# Mutations in a minibinder against a Streptomyces TetR family regulator

The target was a TetR family transcriptional regulator C-terminal domain-containing protein from Streptomyces.

Target sequence: MQADDPVEAIDAFFALWRDRLVESGFRSGCPIVAVAVETNDEAPQLARSAATVFARWQEALAALFVRHGLPEERGKRLSAFIIAAVEGAVIMCRAEQSTAPLEATATEIHDLLAYTLRDRPGTGHPPQL

Starting minibinder sequence: SSALVKKFLKVIYEAFSPDFSGDDADPDSASSFSNPKEARSLRRLKRFLRFFFGDGDFSRLFQ

In silico complex, binder last:
């Protein structure tokens, strides 16, 4: 069982969104972004819950990357970038009625992770920004 | 390959579980306490989770 391969895990994460978009006929995207955009100050508890979800998602991804050799600060930035990228791509998929933006984003993130995490058995620093 | 996805979905359930006061199998059941935007958001969240977990009791899936 390969429970913790970050490239495979991120590919599965993007596949989750593709499956939901297709199942809904592109009428539904990420409900957390919908909460964040639509509630403003009219439902502050839901807005706080959405912020908690984004934070916890980033924490889970950052922990995965740190276990695979990234410094903590780089893992946090990469996690925020990936969440932002997938959410933006899902919005674009809904607008375009197509999975193409998500597929393009997934390909770029896959390549970035494969490059970033190469050669990590303790032989050197991962790339840093 | 699905462990991150399951954790991702569990985070959604845990963050919104105080707001899921109705039947988790019925996405329309939880909204009597909220303004219309909250009701729609909660219905959307329940449908999202049901797509991945089926009609089961969400609280039992993560205990």

All structures and outcomes described here were computed, and none was measured in an experiment.

## Step 1: leucine 4 to serine and phenylalanine 8 to leucine

These binder mutations gave a predicted loss, with no reliable binding pose. Leu4 had rested against target Ala9 and Leu61, and Phe8 against target Phe13 and Trp57. Small, polar serine probably covered this nonpolar surface poorly. The starting design remained the parent sequence, the best so far and the basis for the next step.

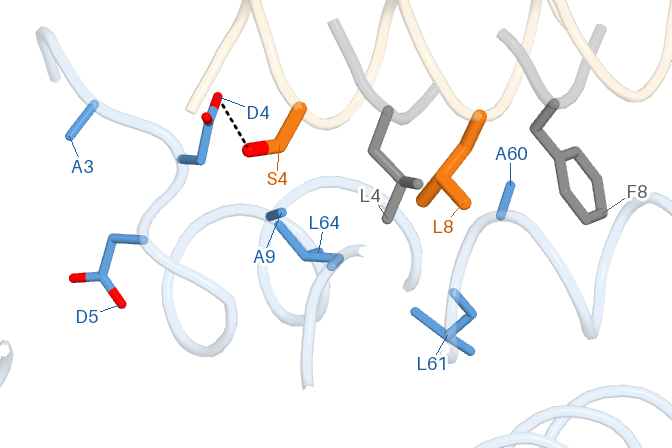
Leucine 4 to serine and phenylalanine 8 to leucine near target Ala9, Ala60 and Leu61, with old side chains gray, new ones orange and target residues blue. In every panel, a dashed line is a polar contact in that particular model; a bond that most other predictions lack is treated as absent in the text.

## Step 2: isoleucine 12 to phenylalanine and phenylalanine 48 to methionine

A predicted loss followed, and the complex could not be modelled with confidence. In the binder, Ile12 had met target Ile32 and Trp57, while Phe48 lay against target Trp17, Arg20 and Pro31. Either crowding at the first site or removal of a ring at the second could have been responsible.

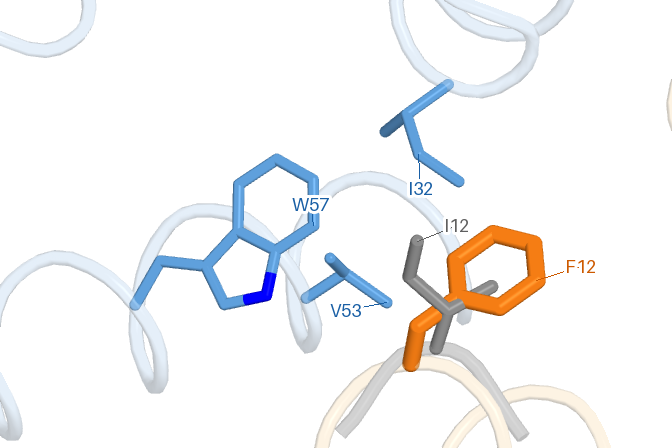
Isoleucine 12 to phenylalanine beside target Ile32, Val53 and Trp57.

## Step 3: leucine 4 to valine and phenylalanine 52 to leucine

This pair also produced a predicted loss and an uncertain pose. Both mutations kept hydrophobic character but reduced size, perhaps shortening the reach of position 4 toward target Ala9 and Leu61, or of position 52 toward target Leu16 and Arg20.

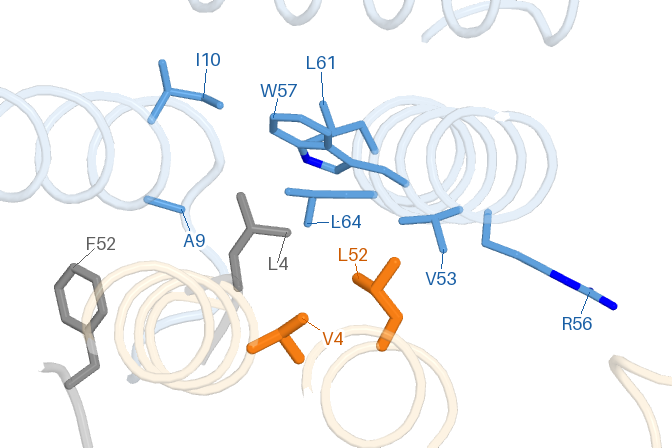
Leucine 4 to valine and phenylalanine 52 to leucine, with target Ala9, Trp57 and Leu61.

## Step 4: serine 2 to histidine and phenylalanine 8 to leucine

The result was a predicted gain, and the variant became the parent sequence. Binder His2 grazed target Ala12, where serine had made no steady contact. Leu8 preserved the packing against target Phe13 and Trp57 and the backbone hydrogen bond to Trp57. These modest changes did not clearly explain the gain, but the tolerance of Leu8 pointed to Ser4 as the likelier problem in step 1.

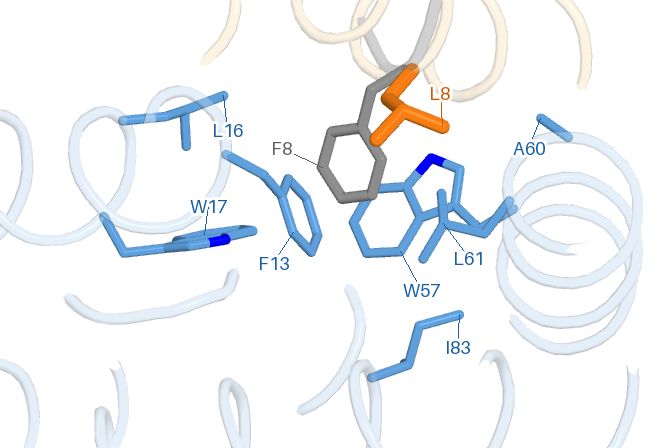
Phenylalanine 8 to leucine among target Phe13, Trp57 and Leu61.

## Step 5: arginine 44 to glycine and phenylalanine 48 to leucine

Together these brought a predicted loss. Glycine gave up binder Arg44's salt bridge to target Glu38 and its contact with target Ala34. Leu48 still reached target Trp17, Arg20 and Pro31, though possibly less snugly than a flat ring. Elsewhere, binder Phe16 lost contact with target Ile32.

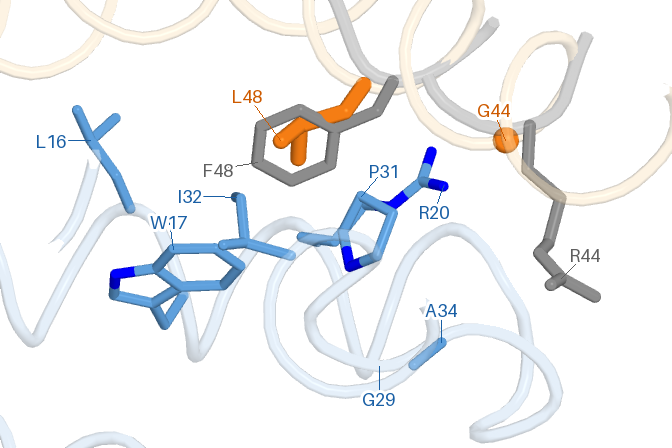
Arginine 44 to glycine and phenylalanine 48 to leucine near target Trp17, Arg20, Pro31 and Ala34.

## Step 6: valine 5 to methionine, glutamate 14 to glutamine and phenylalanine 51 to threonine

The predicted loss was large, and no dependable pose emerged. Binder Val5 had fitted against target Ala12, Phe13 and Leu16, whereas Glu14 only brushed target Arg56. Binder Phe51 had covered target Asp19, Arg20 and Glu23, a stretch that threonine was probably too small to span.

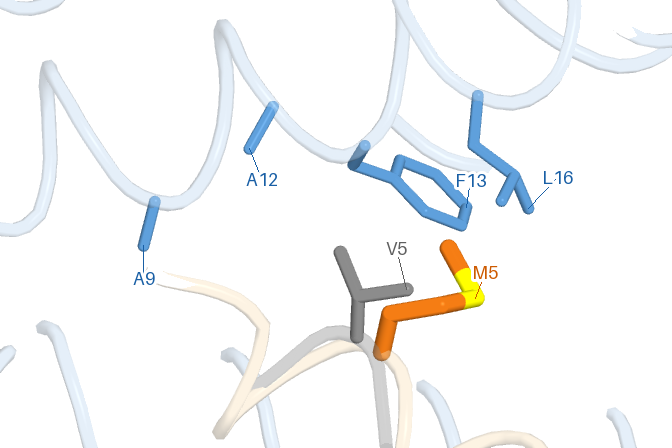
Valine 5 to methionine beside target Ala9, Ala12, Phe13 and Leu16.

## Step 7: leucine 4 to glutamine, leucine 9 to tyrosine and glutamate 14 to valine

Another large predicted loss left the binder's placement unresolved. Glutamine brought a polar amide to the site facing target Ala9 and Leu61, and tyrosine a bulky ring to the one facing target Leu16. Either seemed a likelier cause than the change at peripheral position 14.

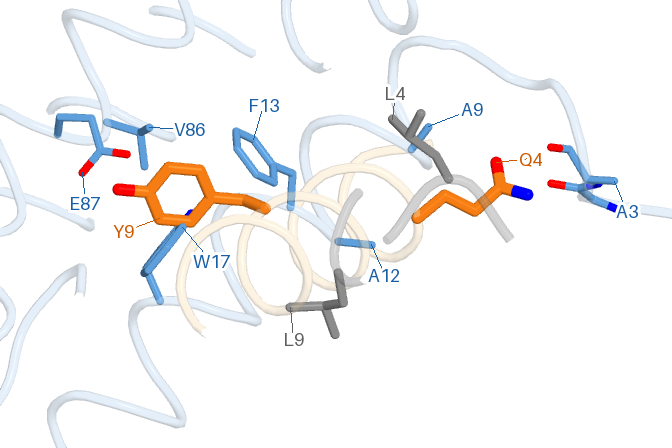
Leucine 4 to glutamine and leucine 9 to tyrosine, overlaid on the parent's pose, with target Ala9, Ala12, Phe13 and Trp17.

## Step 8: leucine 4 to isoleucine and alanine 15 to leucine

These mutations caused a large predicted loss, again without a trustworthy pose. Binder Ala15 had sat against target Thr52 with a backbone hydrogen bond to target Ser49, a close approach that leucine may have obstructed. Isoleucine, which branches nearer the backbone than leucine, may also have fitted target Ala9 and Leu61 less well.

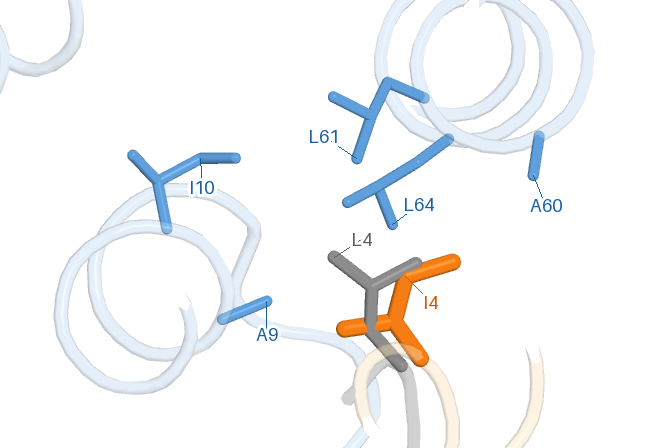
Leucine 4 to isoleucine near target Ala9, Ala60, Leu61 and Leu64.

## Step 9: phenylalanine 48 to methionine and phenylalanine 52 to methionine

The double mutation led to a large predicted loss and no convincing complex. Flexible chains replaced the rings with which the binder's second helix had covered target Leu16, Trp17, Arg20 and Pro31. Met48 was shared with step 2, making it a suspect, although it was never tested alone.

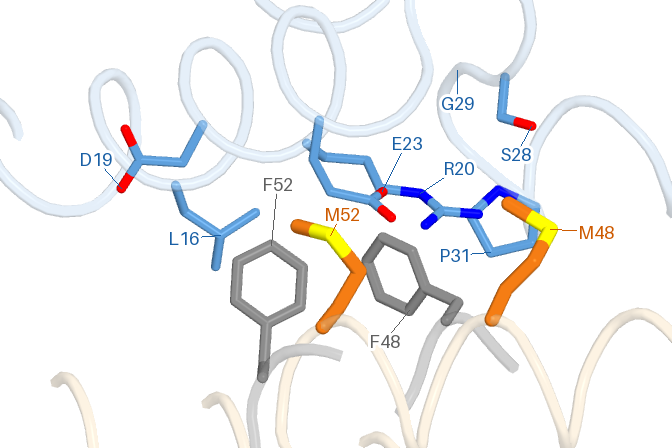
Phenylalanines 48 and 52 to methionine, overlaid on the parent's pose, with target Leu16, Arg20 and Pro31.

## Step 10: leucine 8 to lysine, alanine 15 to histidine and proline 18 to asparagine

A large predicted loss resulted, with the pose in doubt. Lysine introduced a charge where binder Leu8 had met target Phe13 and Trp57, which was probably costly. Histidine added bulk at the close approach to target Ser49 and Thr52, while binder Pro18 had had no steady contact to lose.

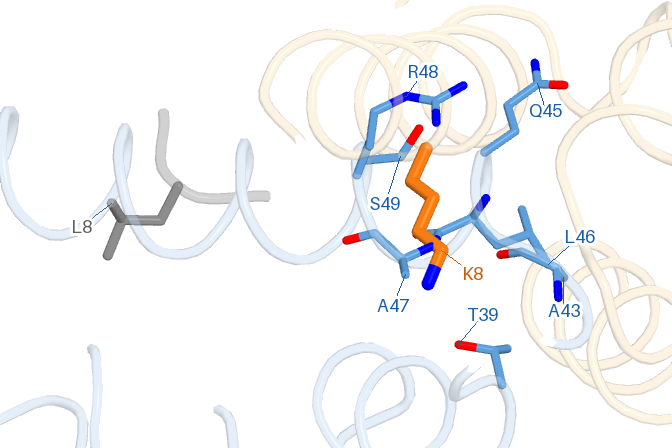
Leucine 8 to lysine, overlaid on the parent's pose, with target Thr39, Gln45, Leu46 and Ser49.

## Step 11: leucine 42 to valine and arginine 47 to aspartate

This pair yielded a predicted gain and was carried forward. Binder Val42 touched target Leu46 more lightly than leucine had. Asp47 came just within reach of target Arg20, whereas arginine had made no steady contact, so the charge reversal may have suited that neighbor. No new salt bridge appeared, however, and the one between binder Lys37 and target Glu42 was lost, leaving the gain only partly explained.

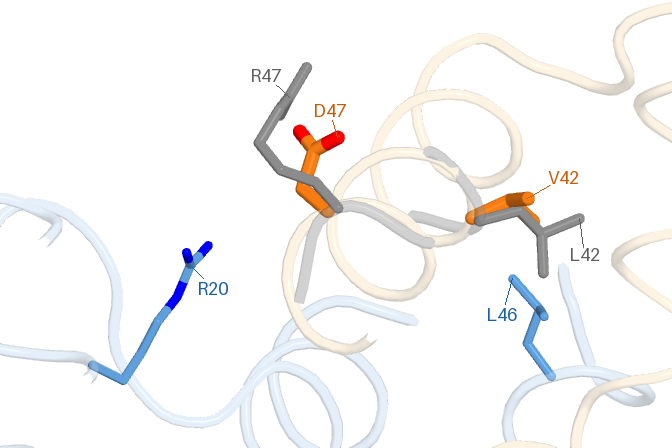
Leucine 42 to valine and arginine 47 to aspartate, with target Arg20 and Leu46.

## Step 12: valine 11 to isoleucine and serine 32 to tyrosine

There was essentially no predicted change, and the parent sequence was kept. Binder Ile11 met target Val53, Arg56 and Trp57 as valine had, suggesting room for either. Loop position 32 made no steady contact before or after, and binder Asp19 lost its hold on target Gln45 without evident cost.

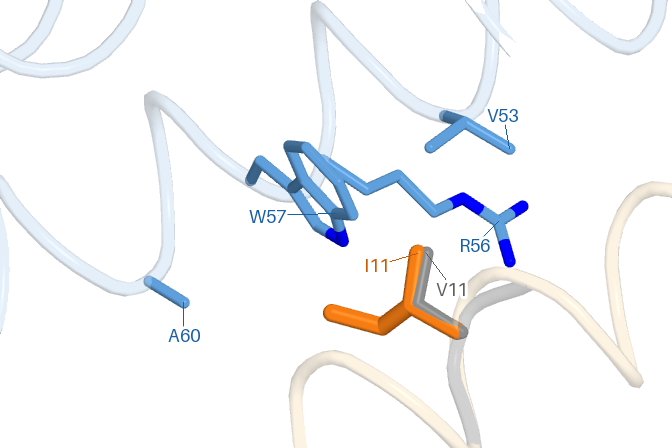
Valine 11 to isoleucine against target Val53, Arg56 and Trp57.

## Step 13: alanine 3 to proline, serine 41 to leucine and arginine 44 to glycine

A predicted gain made this variant the new parent sequence. Binder Ser41 had only skimmed the surface, but leucine settled against target Ala34, Val35, Glu38 and Leu46, plausibly filling a largely nonpolar gap. Binder Pro3 lightly touched target Ala3. Gly44 again removed a salt bridge to target Glu38, which was evidently dispensable in this combination, shifting suspicion for step 5 toward Leu48.

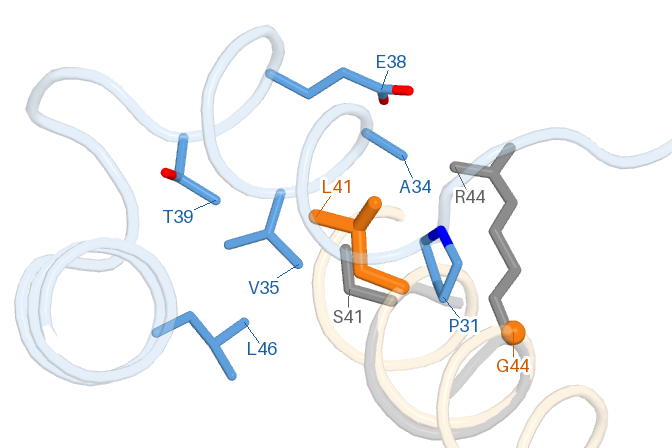
Serine 41 to leucine and arginine 44 to glycine near target Pro31, Ala34, Val35, Glu38 and Leu46.

## Step 14: leucine 8 to lysine, aspartate 19 to serine and leucine 41 to alanine

The combination incurred a large predicted loss and could not be placed reliably. As in step 10, lysine replaced a hydrophobic partner of target Phe13 and Trp57. The mutations also removed the leucine against target Ala34 and Val35 and the aspartate that had hydrogen-bonded to target Gln45 and Ser49.

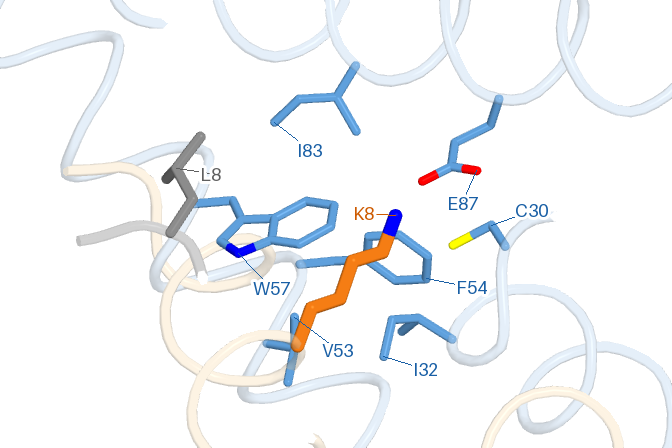
Leucine 8 to lysine, overlaid on the parent's pose, with target Ile32, Val53, Phe54 and Trp57.

## Step 15: leucine 8 to phenylalanine, phenylalanine 16 to tryptophan and aspartate 19 to phenylalanine

The predicted loss was large, although most contacts survived. Binder Phe8 additionally reached target Leu61, and Trp16 kept phenylalanine's partners, including target Ile32, Leu46 and Val53. Phe19 could not reproduce the hydrogen bonds to target Gln45 and Ser49. Binder Ala15 and Phe52 also lost touch with target Thr52 and Arg20, respectively, hinting that the added bulk disturbed the fit.

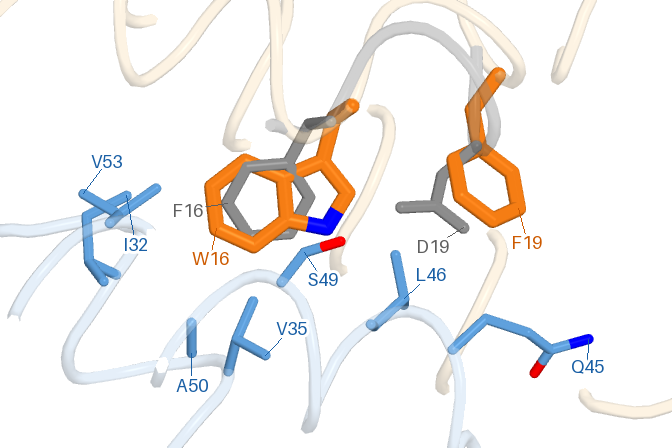
Phenylalanine 16 to tryptophan and aspartate 19 to phenylalanine among target Ile32, Gln45, Leu46, Ser49 and Val53.

## Step 16: glutamate 14 to arginine, phenylalanine 16 to isoleucine and leucine 45 to isoleucine

These mutations amounted to a predicted loss. Binder Phe16 had filled a pocket lined by target Ile32, Val35, Leu46, Ser49, Ala50 and Val53, whereas isoleucine merely brushed Leu46 and Ser49. The underfilled pocket was the likeliest cause, since binder Ile45 still met target Pro31 and position 14 remained without steady contact.

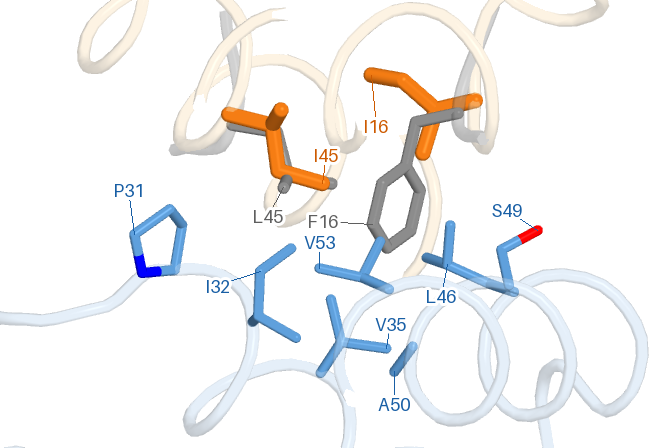
Phenylalanine 16 to isoleucine and leucine 45 to isoleucine, with target Pro31, Ile32, Leu46 and Ser49.

## Step 17: aspartate 19 to glutamate, leucine 41 to glutamine and phenylalanine 52 to alanine

The predicted outcome was about level with the parent sequence, which was retained. Binder Glu19 lacked aspartate's hydrogen bonds, Gln41 kept only target Val35 and Leu46, and Ala52 hardly reached target Leu16. The contacts did not explain this tolerance. It nevertheless suggested that position 52 mattered less than positions 4 and 48 in steps 3 and 9.

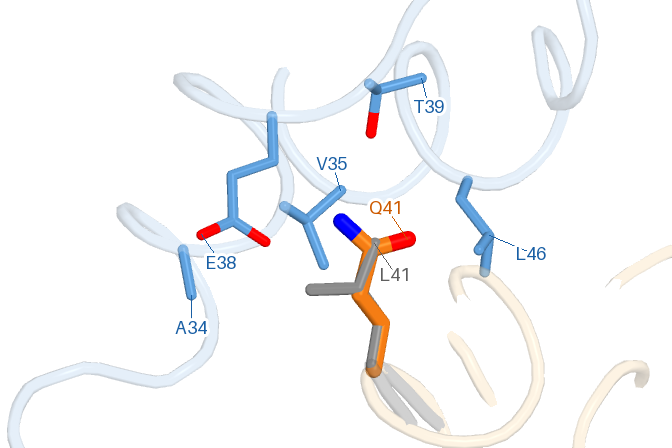
Leucine 41 to glutamine near target Ala34, Val35, Glu38 and Leu46.

## Step 18: leucine 4 to lysine and leucine 41 to tyrosine

A predicted loss accompanied this pair. Binder Lys4 formed a salt bridge with target Asp4, but lost target Leu61 and approached the like charge of target Arg67. Tyr41 hydrogen-bonded to target Glu38, while binder Lys37 and Arg40 lost their interactions with that residue. The new polar bonds apparently did not repay those costs.

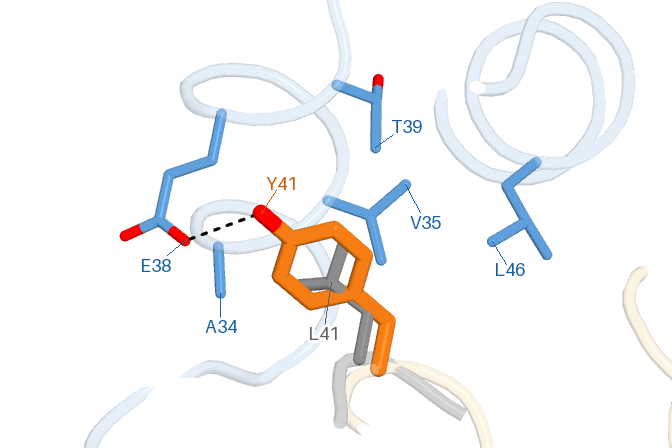
Leucine 41 to tyrosine beside target Val35, Glu38, Thr39 and Leu46.

## Step 19: leucine 4 to phenylalanine, leucine 9 to methionine and leucine 45 to valine

The variant showed a predicted gain and became the parent sequence. Binder Phe4 kept target Ala9 and Leu61 and extended to Ala60 and Leu64. Met9 reached beyond target Leu16 to Phe13 and Trp57, while Val45 only grazed target Pro31 and Val35. Broader hydrophobic coverage by the first helix probably contributed, although no mutation was isolated.

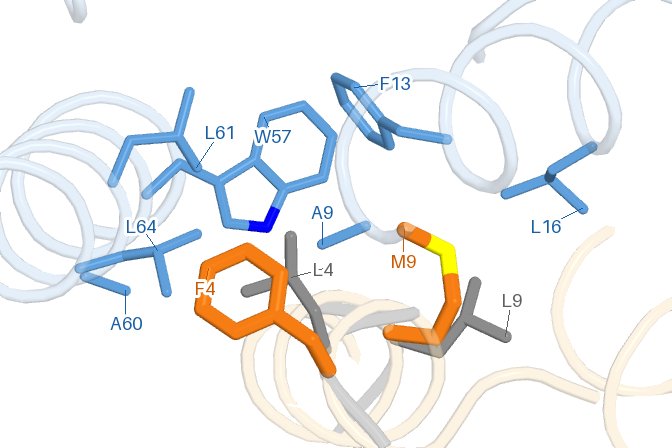
Leucine 4 to phenylalanine and leucine 9 to methionine against target Phe13, Trp57, Leu61 and Leu64.

## The resulting design

The best design combined the mutations of steps 4, 11, 13 and 19. It had a confidently modelled interface and represented a large predicted gain over the start.

Final sequence: SHPFVKKLMKVIYEAFSPDFSGDDADPDSASSFSNPKEARLVRGVKDFLRFFFGDGDFSRLFQ

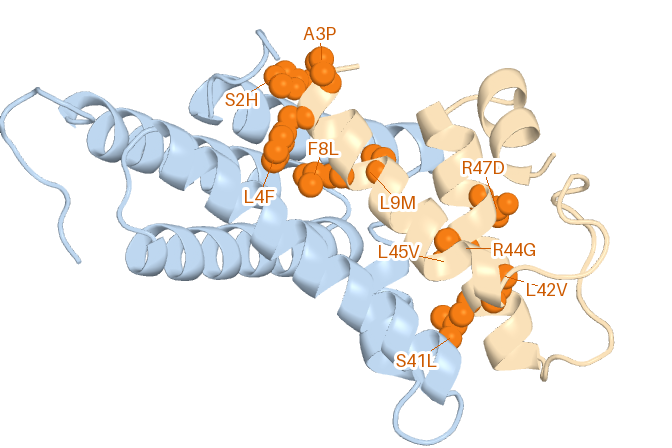
The whole final complex, with the target pale blue, the binder pale orange and side chains differing from the start as orange spheres.

## What the predictions favored

The predictions favored a continuous hydrophobic face on the binder's first helix. This comprised phenylalanine at position 4 against target Leu61 and Leu64, leucine at 8 and methionine at 9 against target Phe13 and Trp57, and compact branched residues at 5, 11 and 12. Alanine suited the close approach at 15, and phenylalanine the pocket at 16, between target Ile32, Leu46 and Val53.

On the second helix, they favored leucine at 41 against target Val35 and Leu46, with phenylalanines at 48 and 51 around target Arg20. Binder Lys37 and Arg40 supplied salt bridges to target Glu42 and Glu38, respectively, while Arg44 and Phe52 appeared replaceable.

Because mutations were always combined, the warnings remained inferences. The choices to avoid were polar or β-branched residues at 4, lysine at 8, bulk at 15, smaller or larger substitutes at 16, and removal of the ring at 48.